# Fitting a minibinder to an aromatic patch on YdeE

This site poses a problem of mixed chemistry: aromatic rings and a methionine lie among charges of both signs, so a binder has to cover nonpolar surface while keeping nearby polar groups satisfied. The target is YdeE, a predicted AraC-type transcriptional regulator from Bacillota, and the sequence may represent just one domain.

Target sequence: MEYRFVEKAPFKVVGVMETAQTNERGVFIPNDNQSTKEEFRQSFEQLLNTRVNNMLHVAVNKTERSVDSYIGIETTAICPPSLVELEIPKQTWAVFEIASLSPHVINKTWYDLFMYWFPVHGYELANNIEFFHEMKECNRYELWIPVIKSKSY

Starting binder, 77 residues: GLKFELQLLRKFYDNDDDDDDDDKDKHPYLVLPFRVRIEDDNGNVEYRTVTVIVPSDATDEEIREKVISTVKRMRAL

In silico complex, binder last:
């Protein structure tokens, strides 16, 4: 499993939000419908007057059955009235390259993280925020999870 | 002693790469990651992420006991 750590300053995501259901595993699966994503990308380009090459799929307020799902872009621009903004705090992130946003890939990634990655590296989840970074021009996908070093080793 | 509050994070079957509800008879075990809040007698609080493997028919109490024993073992090391 390819991974890296990123120390990232606070940042803002501007886009659209919906409250969605998590799957039976409690795993966030972002909407991977290509026409829907292209509609959002074009909308963000128009509303923020910018080129959009990368999009974030952010999960916040996740419970057993539900999650607030954002799709948007990282920007310092003033949020237009038709969009919403989400502030993400300063955080250490563990970043995992994944093959796609398919449910199989995402479920497998989380299974491997909890079974092997967390125990081997002595980290734990710092909070309930997570996001996928979709890099369209590179055809690359990343899962970003917030981590803190376990105290008791 | 210690007080434990458990929050289930995910629910997987063992070898959960064939994610089909019809296959749960093929997966006698669950893989359950928890976030555990541990409070001592002095009010100090720590959090741990603990994953347990349990039989798929395990009761909530059996799962809780396994999580707590695992956390206690981790803290003793």
């Amino acid at each position: 499993m390819e991974y890296r750590f990123v120390e990232k300053a606070p940042f803002k995501v501007v886009g659209v939000m919906e409250t969605a259901q998590t799957n039976e595993r409690g795993v966030f699966i972002p909407n991977d419908n290509q026409s829907t994503k292209e509609e959002f990308r074009q909308s963000f380009e128009q509303l923020l007057n910018t080129r959009v090459n990368n999009m974030l799929h952010v999960a916040v307020n996740k419970t057993e059955r539900s999650v607030d799902s954002y799709i948007g872009i990282e920007t310092t621009a003033i949020c237009p009235p038709s969009l919403v903004e989400l502030e993400i705090p300063k955080q250490t992130w563990a970043v995992f390259e994944i093959a796609s946003l398919s449910p199989h890939v995402i479920n497998k990634t989380w299974y491997d993280l909890f079974m092997y990655w967390f125990p081997v590296h002595g980290y734990e989840l710092a909070n309930n925020i997570e996001f996928f970074h979709e890099m369209k021009e590179c055809n690359r996908y990343e899962l970003w999870i917030p981590v803190i070093k376990s105290k008791s080793y | 002693g210690l007080k434990f509050e458990l929050q289930l994070l995910r629910k997987f079957y063992d070898n959960d790469d064939d994610d089909d509800d019809d296959d749960k008879d093929k997966h006698p075990y669950l893989v359950l990651p928890f976030r555990v809040r541990i409070e001592d007698d002095n009010g100090n609080v720590e959090y741990r992420t603990v994953t347990v493997i349990v039989p798929s028919d395990a009761t909530d109490e059996e799962i809780r006991e396994k999580v707590i024993s695992t956390v206690k073992r981790m803290r003793a090391l």

The binder meets the site with a long loop and two strands. All structures and outcomes here are computed, and none has been tested in the lab. Each candidate is made from, and compared with, the best design so far, called the parent sequence. Substitutions are always in the binder.

## 1. F12→Y and P33→G

This candidate is predicted to bind far more weakly. In the parent sequence, loop residue F12 nestles against target R25, V27, W110 and Y111, while strand residue P33 meets target F114. The candidate has no reliable placement. An added hydroxyl may be costly to bury and glycine removes packing surface, but either could be responsible.

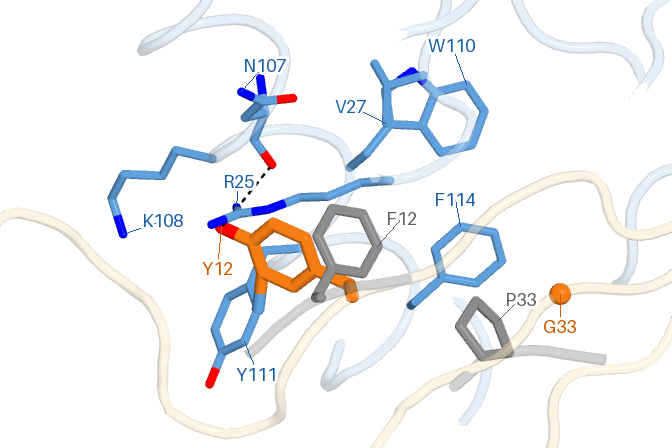
F12→Y and P33→G, with old side chains in gray, new ones in orange and target residues, including W110, Y111 and F114, in blue. Dashes in these pictures mark polar contacts in a single prediction; the text counts only contacts that most of the models share.

## 2. F12→S, Y47→R and R48→S

Predicted affinity is far lower, and the binding geometry becomes uncertain. Binder strand residues Y47 and R48 only graze target E124 beforehand, so the likelier cause is trading F12's well-packed ring for a small polar serine.

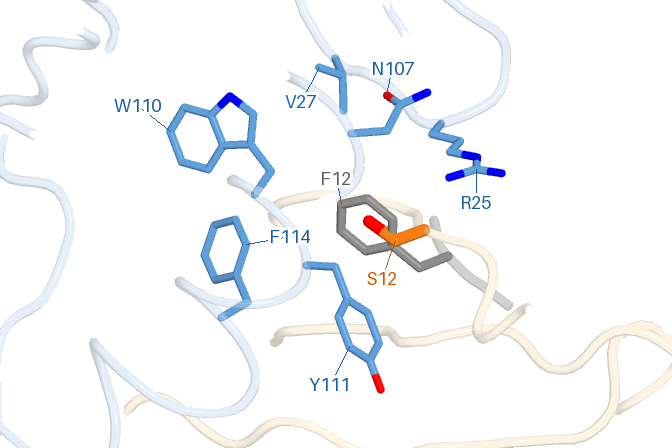
F12→S beside target R25, V27, W110 and Y111.

## 3. N15→L and Y47→N

The pair ranks about the same, so the parent sequence stays. Loop position 15 gives up a backbone hydrogen bond to target Y111, and binder D16 stops packing against that ring. Position 47 still skims target E124. The lost contacts appear dispensable here.

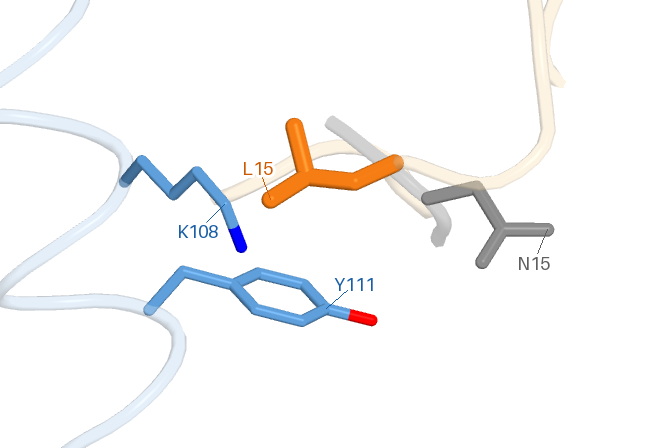
N15→L near target K108 and Y111.

## 4. L9→Q, R10→L and D21→K

These loop substitutions are predicted to weaken binding greatly. Originally, L9 rests on target F114, while R10 lies against target V27, W110 and F114 and forms a salt bridge with target E130. D21 has no steady partner. No convincing complex remains, plausibly because glutamine is too polar and leucine lacks arginine's reach and charge.

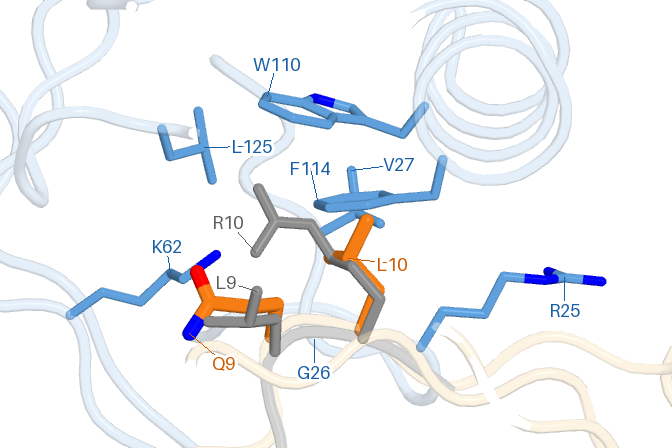
L9→Q and R10→L with target V27, K62, W110 and F114.

## 5. P33→Y and T49→H

This candidate ranks far worse. Both original strand residues touch target F114, and T49 also packs against target E124 and makes a backbone hydrogen bond to it. With the larger rings the docking is unresolved, which suggests crowding where the sheet approaches the target.

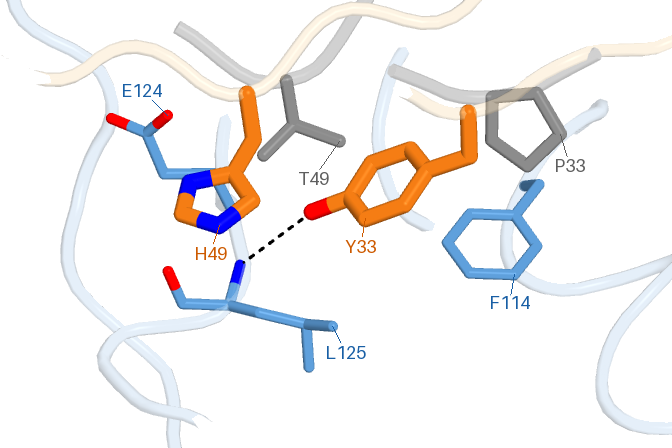
P33→Y and T49→H facing target F114, E124 and L125.

## 6. F12→G, Y47→F and R48→F

Binding is predicted to be much weaker, with no dependable arrangement of the chains. Glycine removes the ring that sat against target W110 and Y111 and may loosen the loop. Phenylalanines at the fringe, near target E124, apparently cannot compensate.

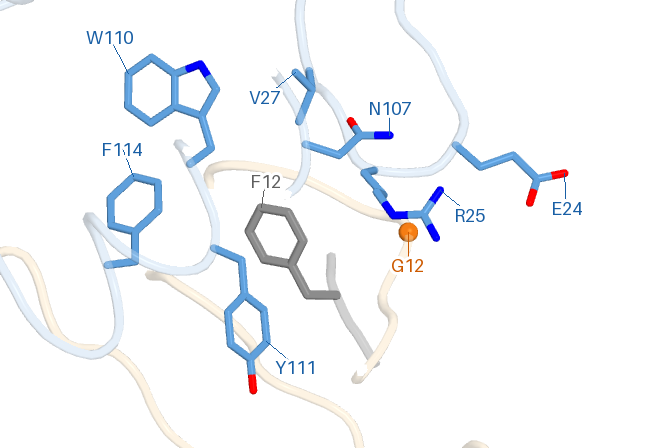
F12→G overlaid on the parent sequence's pose, among target R25, V27, W110 and Y111.

## 7. R10→G, D16→M and R35→E

Predicted affinity is lower. G10 loses arginine's packing and its salt bridge to target E130. M16 packs against target R25 and Y111 but cannot pair with R25's charge as aspartate did, and strand position 35 loses its light touch on target A126 and N127. New contacts, binder F12 with target F114 and binder D17 with target K108, may cushion the losses.

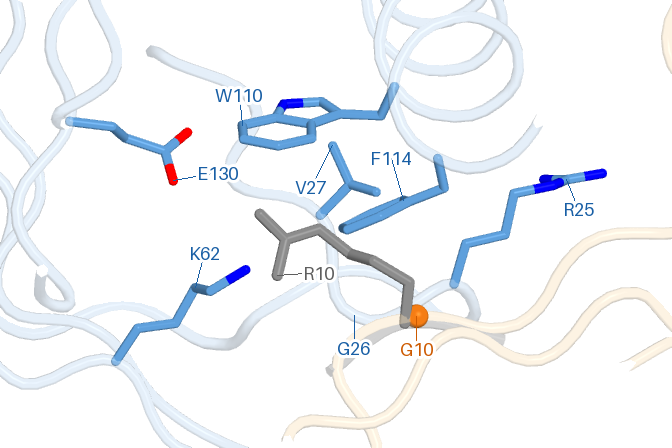
R10→G with target V27, W110, F114 and E130.

## 8. D14→P and Y47→E

Predicted binding is essentially unchanged, and neither substitution is kept. Proline removes a loop hydrogen bond to target Y111, while E47 stays peripheral. Elsewhere, binder I53 leaves target M115 and binder R35 gains a salt bridge with target E124, so gains and losses may cancel.

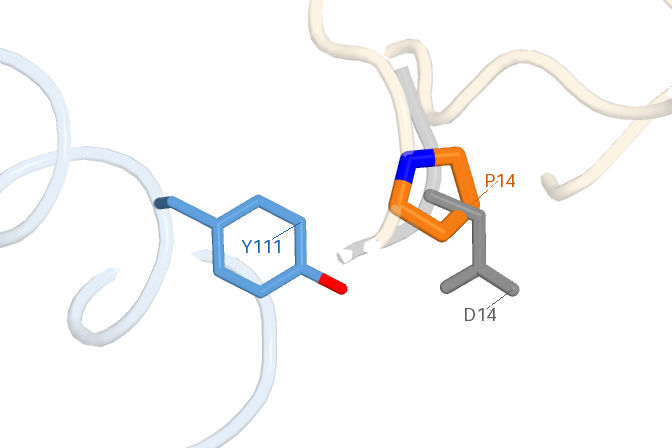
D14→P beside target Y111.

## 9. K11→W and Y13→T

The candidate ranks level with the parent sequence, which stays. W11 retains the backbone-to-backbone hydrogen bond with target R25 and adds contacts with target E24 and R25, while position 13 remains marginal. However, binder D14 and N15 lose their hydrogen bonds to target Y111, perhaps offsetting the extra packing.

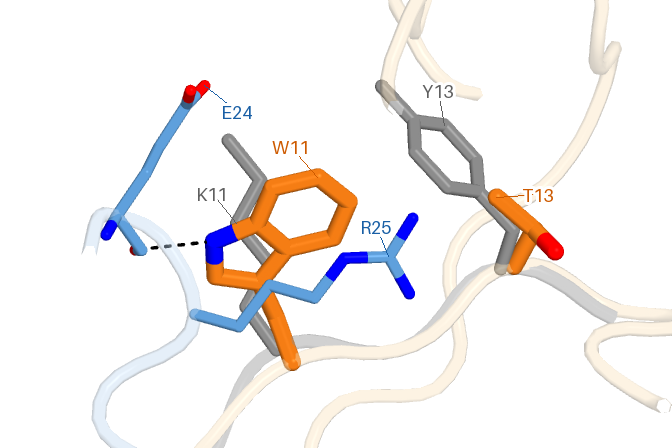
K11→W and Y13→T near target E24 and R25.

## 10. L9→E, R10→Y and L77→Q

This combination is predicted to bind far worse and cannot be placed reliably. Terminal L77 has no steady contact to lose, so suspicion falls on the loop. Glutamate puts a charge where leucine covered target F114, and tyrosine cannot replace the salt bridge to target E130.

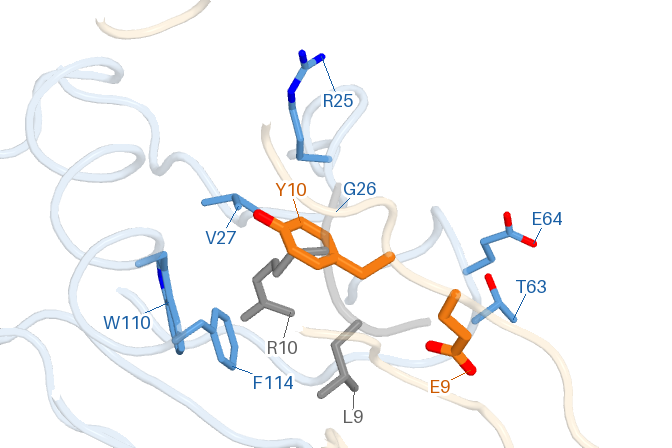
L9→E and R10→Y near target V27, E64, W110 and F114.

## 11. Y13→H and R35→E

The pair ranks far worse, leaving the binding mode undefined. Y13 only brushes target Y111, as R35 does target A126 and N127, so the contacts do not explain a loss this large. Candidate 7 also carries R35→E and suffers less.

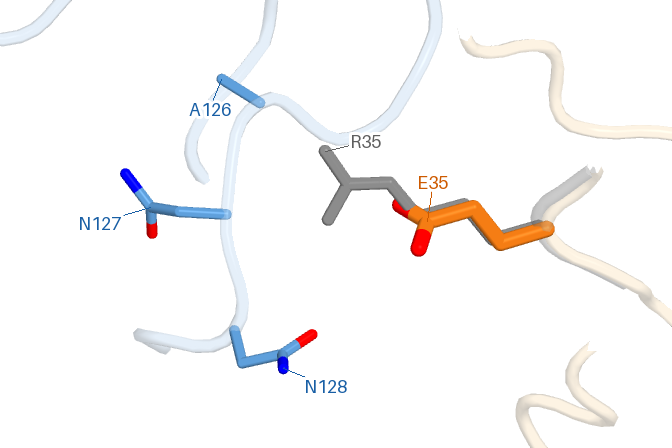
R35→E overlaid on the parent sequence's pose, beside target A126, N127 and N128.

## 12. D16→E and P33→Y

Predicted affinity is again much lower, and no clear complex emerges. Glutamate preserves the charge that paired with target R25, making it the milder change. Tyrosine at position 33, shared with candidate 5, may be too bulky against target F114.

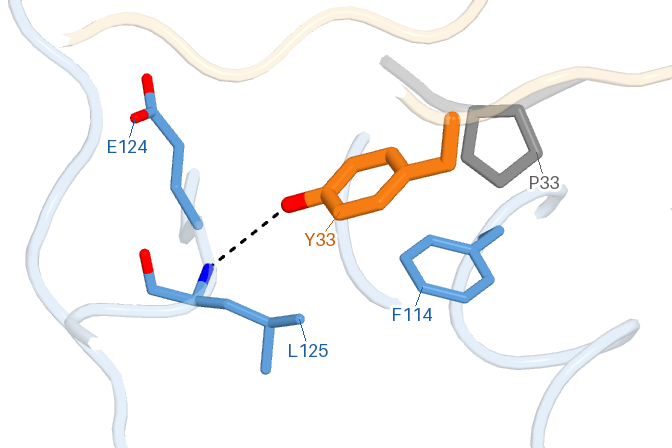
P33→Y facing target F114, E124 and L125.

## 13. D16→I and R48→M

This candidate is predicted to bind about as well and is not carried forward. Position 16 loses its salt bridge with target R25 and packs against target K108 and Y111, while M48 reaches target Y153. Binder D22 now pairs with R25, suggesting that the loop's many aspartates can cover for one another.

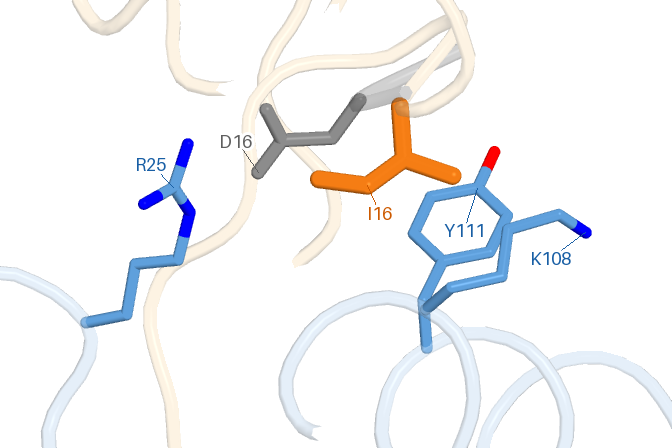
D16→I among target R25, K108 and Y111.

## 14. D19→E, T49→K and T51→V

Together these are predicted to weaken binding sharply, leaving no trustworthy geometry. E19 keeps the charge that paired with target R25. Lysine, however, puts a long charged chain where compact T49 met target F114, and valine lacks the hydroxyl through which T51 bonded to F114's backbone. The strand substitutions are the likelier causes.

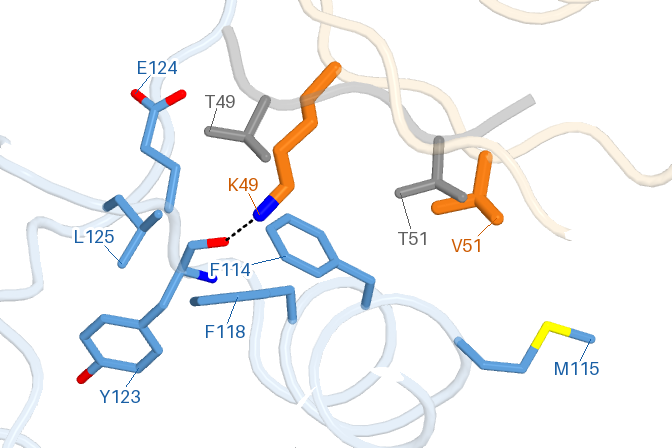
T49→K and T51→V with target F114, M115, F118 and E124.

## 15. N15→W and P33→F

The candidate ranks far worse and has no settled placement. Tryptophan could disturb the loop's backbone bond to target Y111, although leucine is tolerated there. More suggestively, each candidate with an aromatic ring at position 33, next to target F114, has fared this badly.

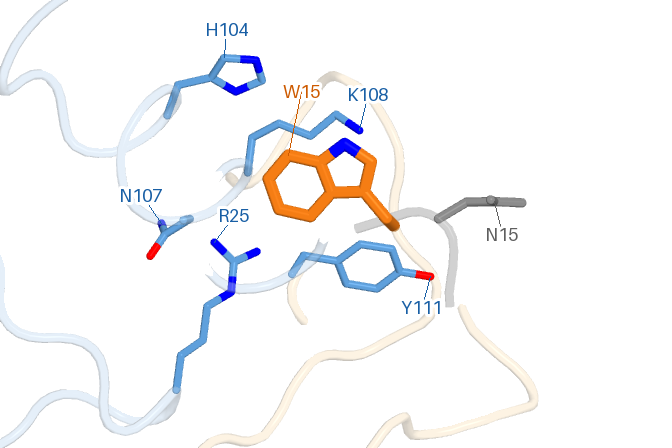
N15→W near target H104, N107, K108 and Y111.

## 16. R35→W and L77→Q

This pair is predicted to bind more tightly and becomes the parent sequence. Where arginine grazed target A126 and N127, tryptophan hydrogen-bonds to the backbone of target L125, its indole offering a rigid donor. Q77 lightly touches target Y153, which gains a hydrogen bond from binder R75. Binder E46 and T49 add packing against target K151 and F118, respectively. Neither substitution is tested alone.

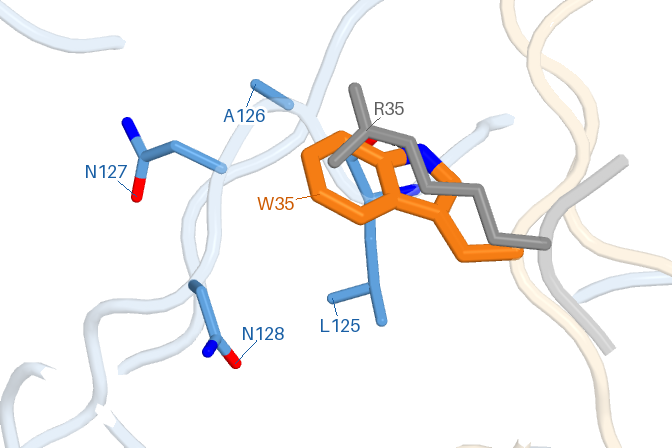
R35→W alongside target L125, A126, N127 and N128.

## 17. P33→A and T51→V

Against the new parent sequence, predicted affinity is lower. Both replacements pack against target F114, but the hydrogen bond from position 51 to its backbone disappears. Binder L9 also leaves F114, and binder W35 loses its bond to target L125. Small nonpolar residues seem to fit without holding the sheet as precisely.

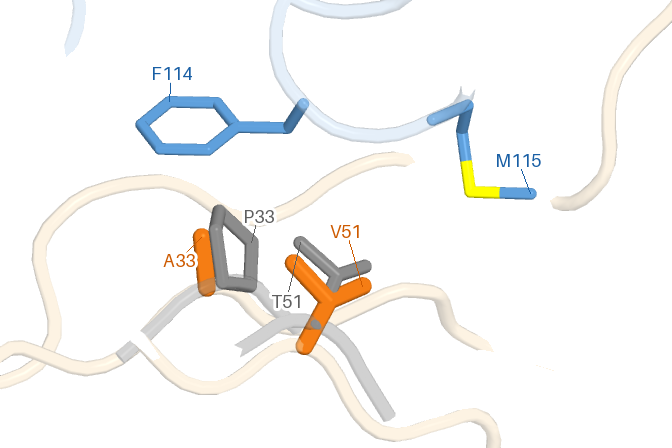
P33→A and T51→V beside target F114 and M115.

## 18. K11→H and V31→Y

The ranking hardly moves, so the parent sequence stays. H11 keeps the backbone bond to target R25 and adds packing there, while strand residue Y31 covers target Y111 and M115 as valine did. Both positions appear to have room for a ring.

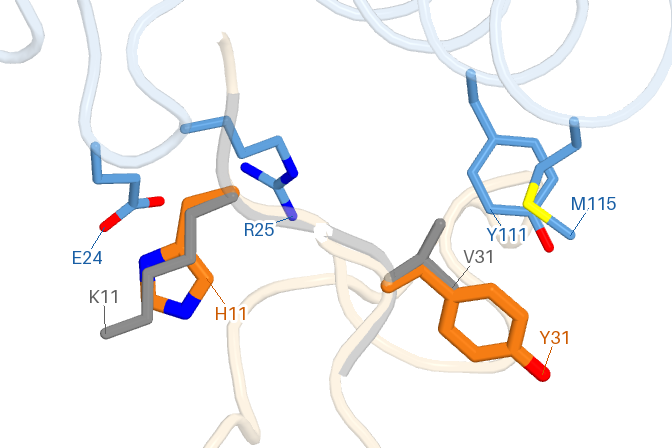
K11→H and V31→Y with target E24, R25, Y111 and M115.

## 19. E5→D, D14→Y and N15→G

These substitutions are predicted to strengthen binding, and all three are kept. In the current parent sequence, D14 and N15 only skim target Y111. Now Y14 packs against target M115, a favorable pairing of ring and methionine, and G15 makes a backbone hydrogen bond to Y111, perhaps helped by glycine's flexibility. Strand position 5 has no steady contact either way, so the loop probably supplies the gain.

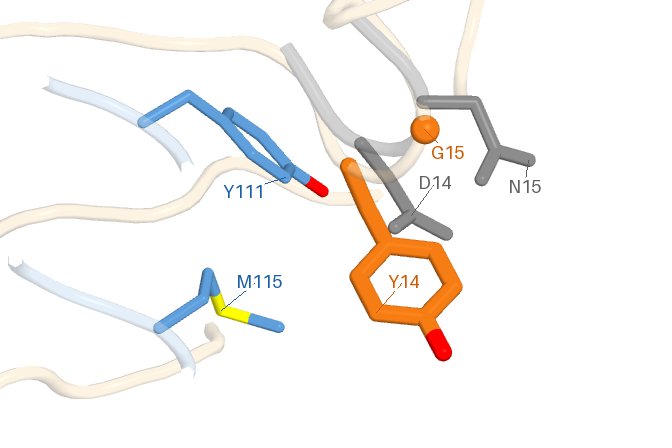
D14→Y and N15→G against target Y111 and M115.

## What this target wants from a binder

Candidate 19 is the best design overall. It carries E5→D, D14→Y, N15→G, R35→W and L77→Q, ranks far better than the start and has a confidently predicted interface.

Final sequence: GLKFDLQLLRKFYYGDDDDDDDDKDKHPYLVLPFWVRIEDDNGNVEYRTVTVIVPSDATDEEIREKVISTVKRMRAQ

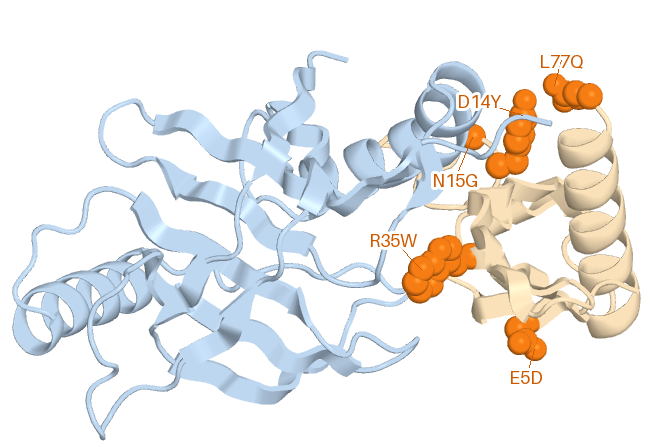
The final complex, with the target in pale blue, the binder in pale orange and side chains that differ from the start as orange spheres.

The predictions favor a loop that covers target V27, W110, Y111 and F114, using a nonpolar residue at binder position 9, phenylalanine at 12 and an arginine at 10 that also reaches target E130. On the strands, they favor compact residues around target F114: proline at 33 and threonines at 49 and 51, whose hydroxyls can bond to the target backbone.

Around that core, the favored design has tryptophan at 35 along target L125 to N127, tyrosine at 14 on target M115 and glycine at 15. Binder positions 11, 16, 31 and 47 look more forgiving.

The predictions argue against small or polar replacements for F12, polar residues at 9, loss of R10, bulky side chains at 33 or 49, glutamate at 35 and removal of the T51 hydroxyl. Because every candidate combines substitutions, these preferences for individual positions remain inferences.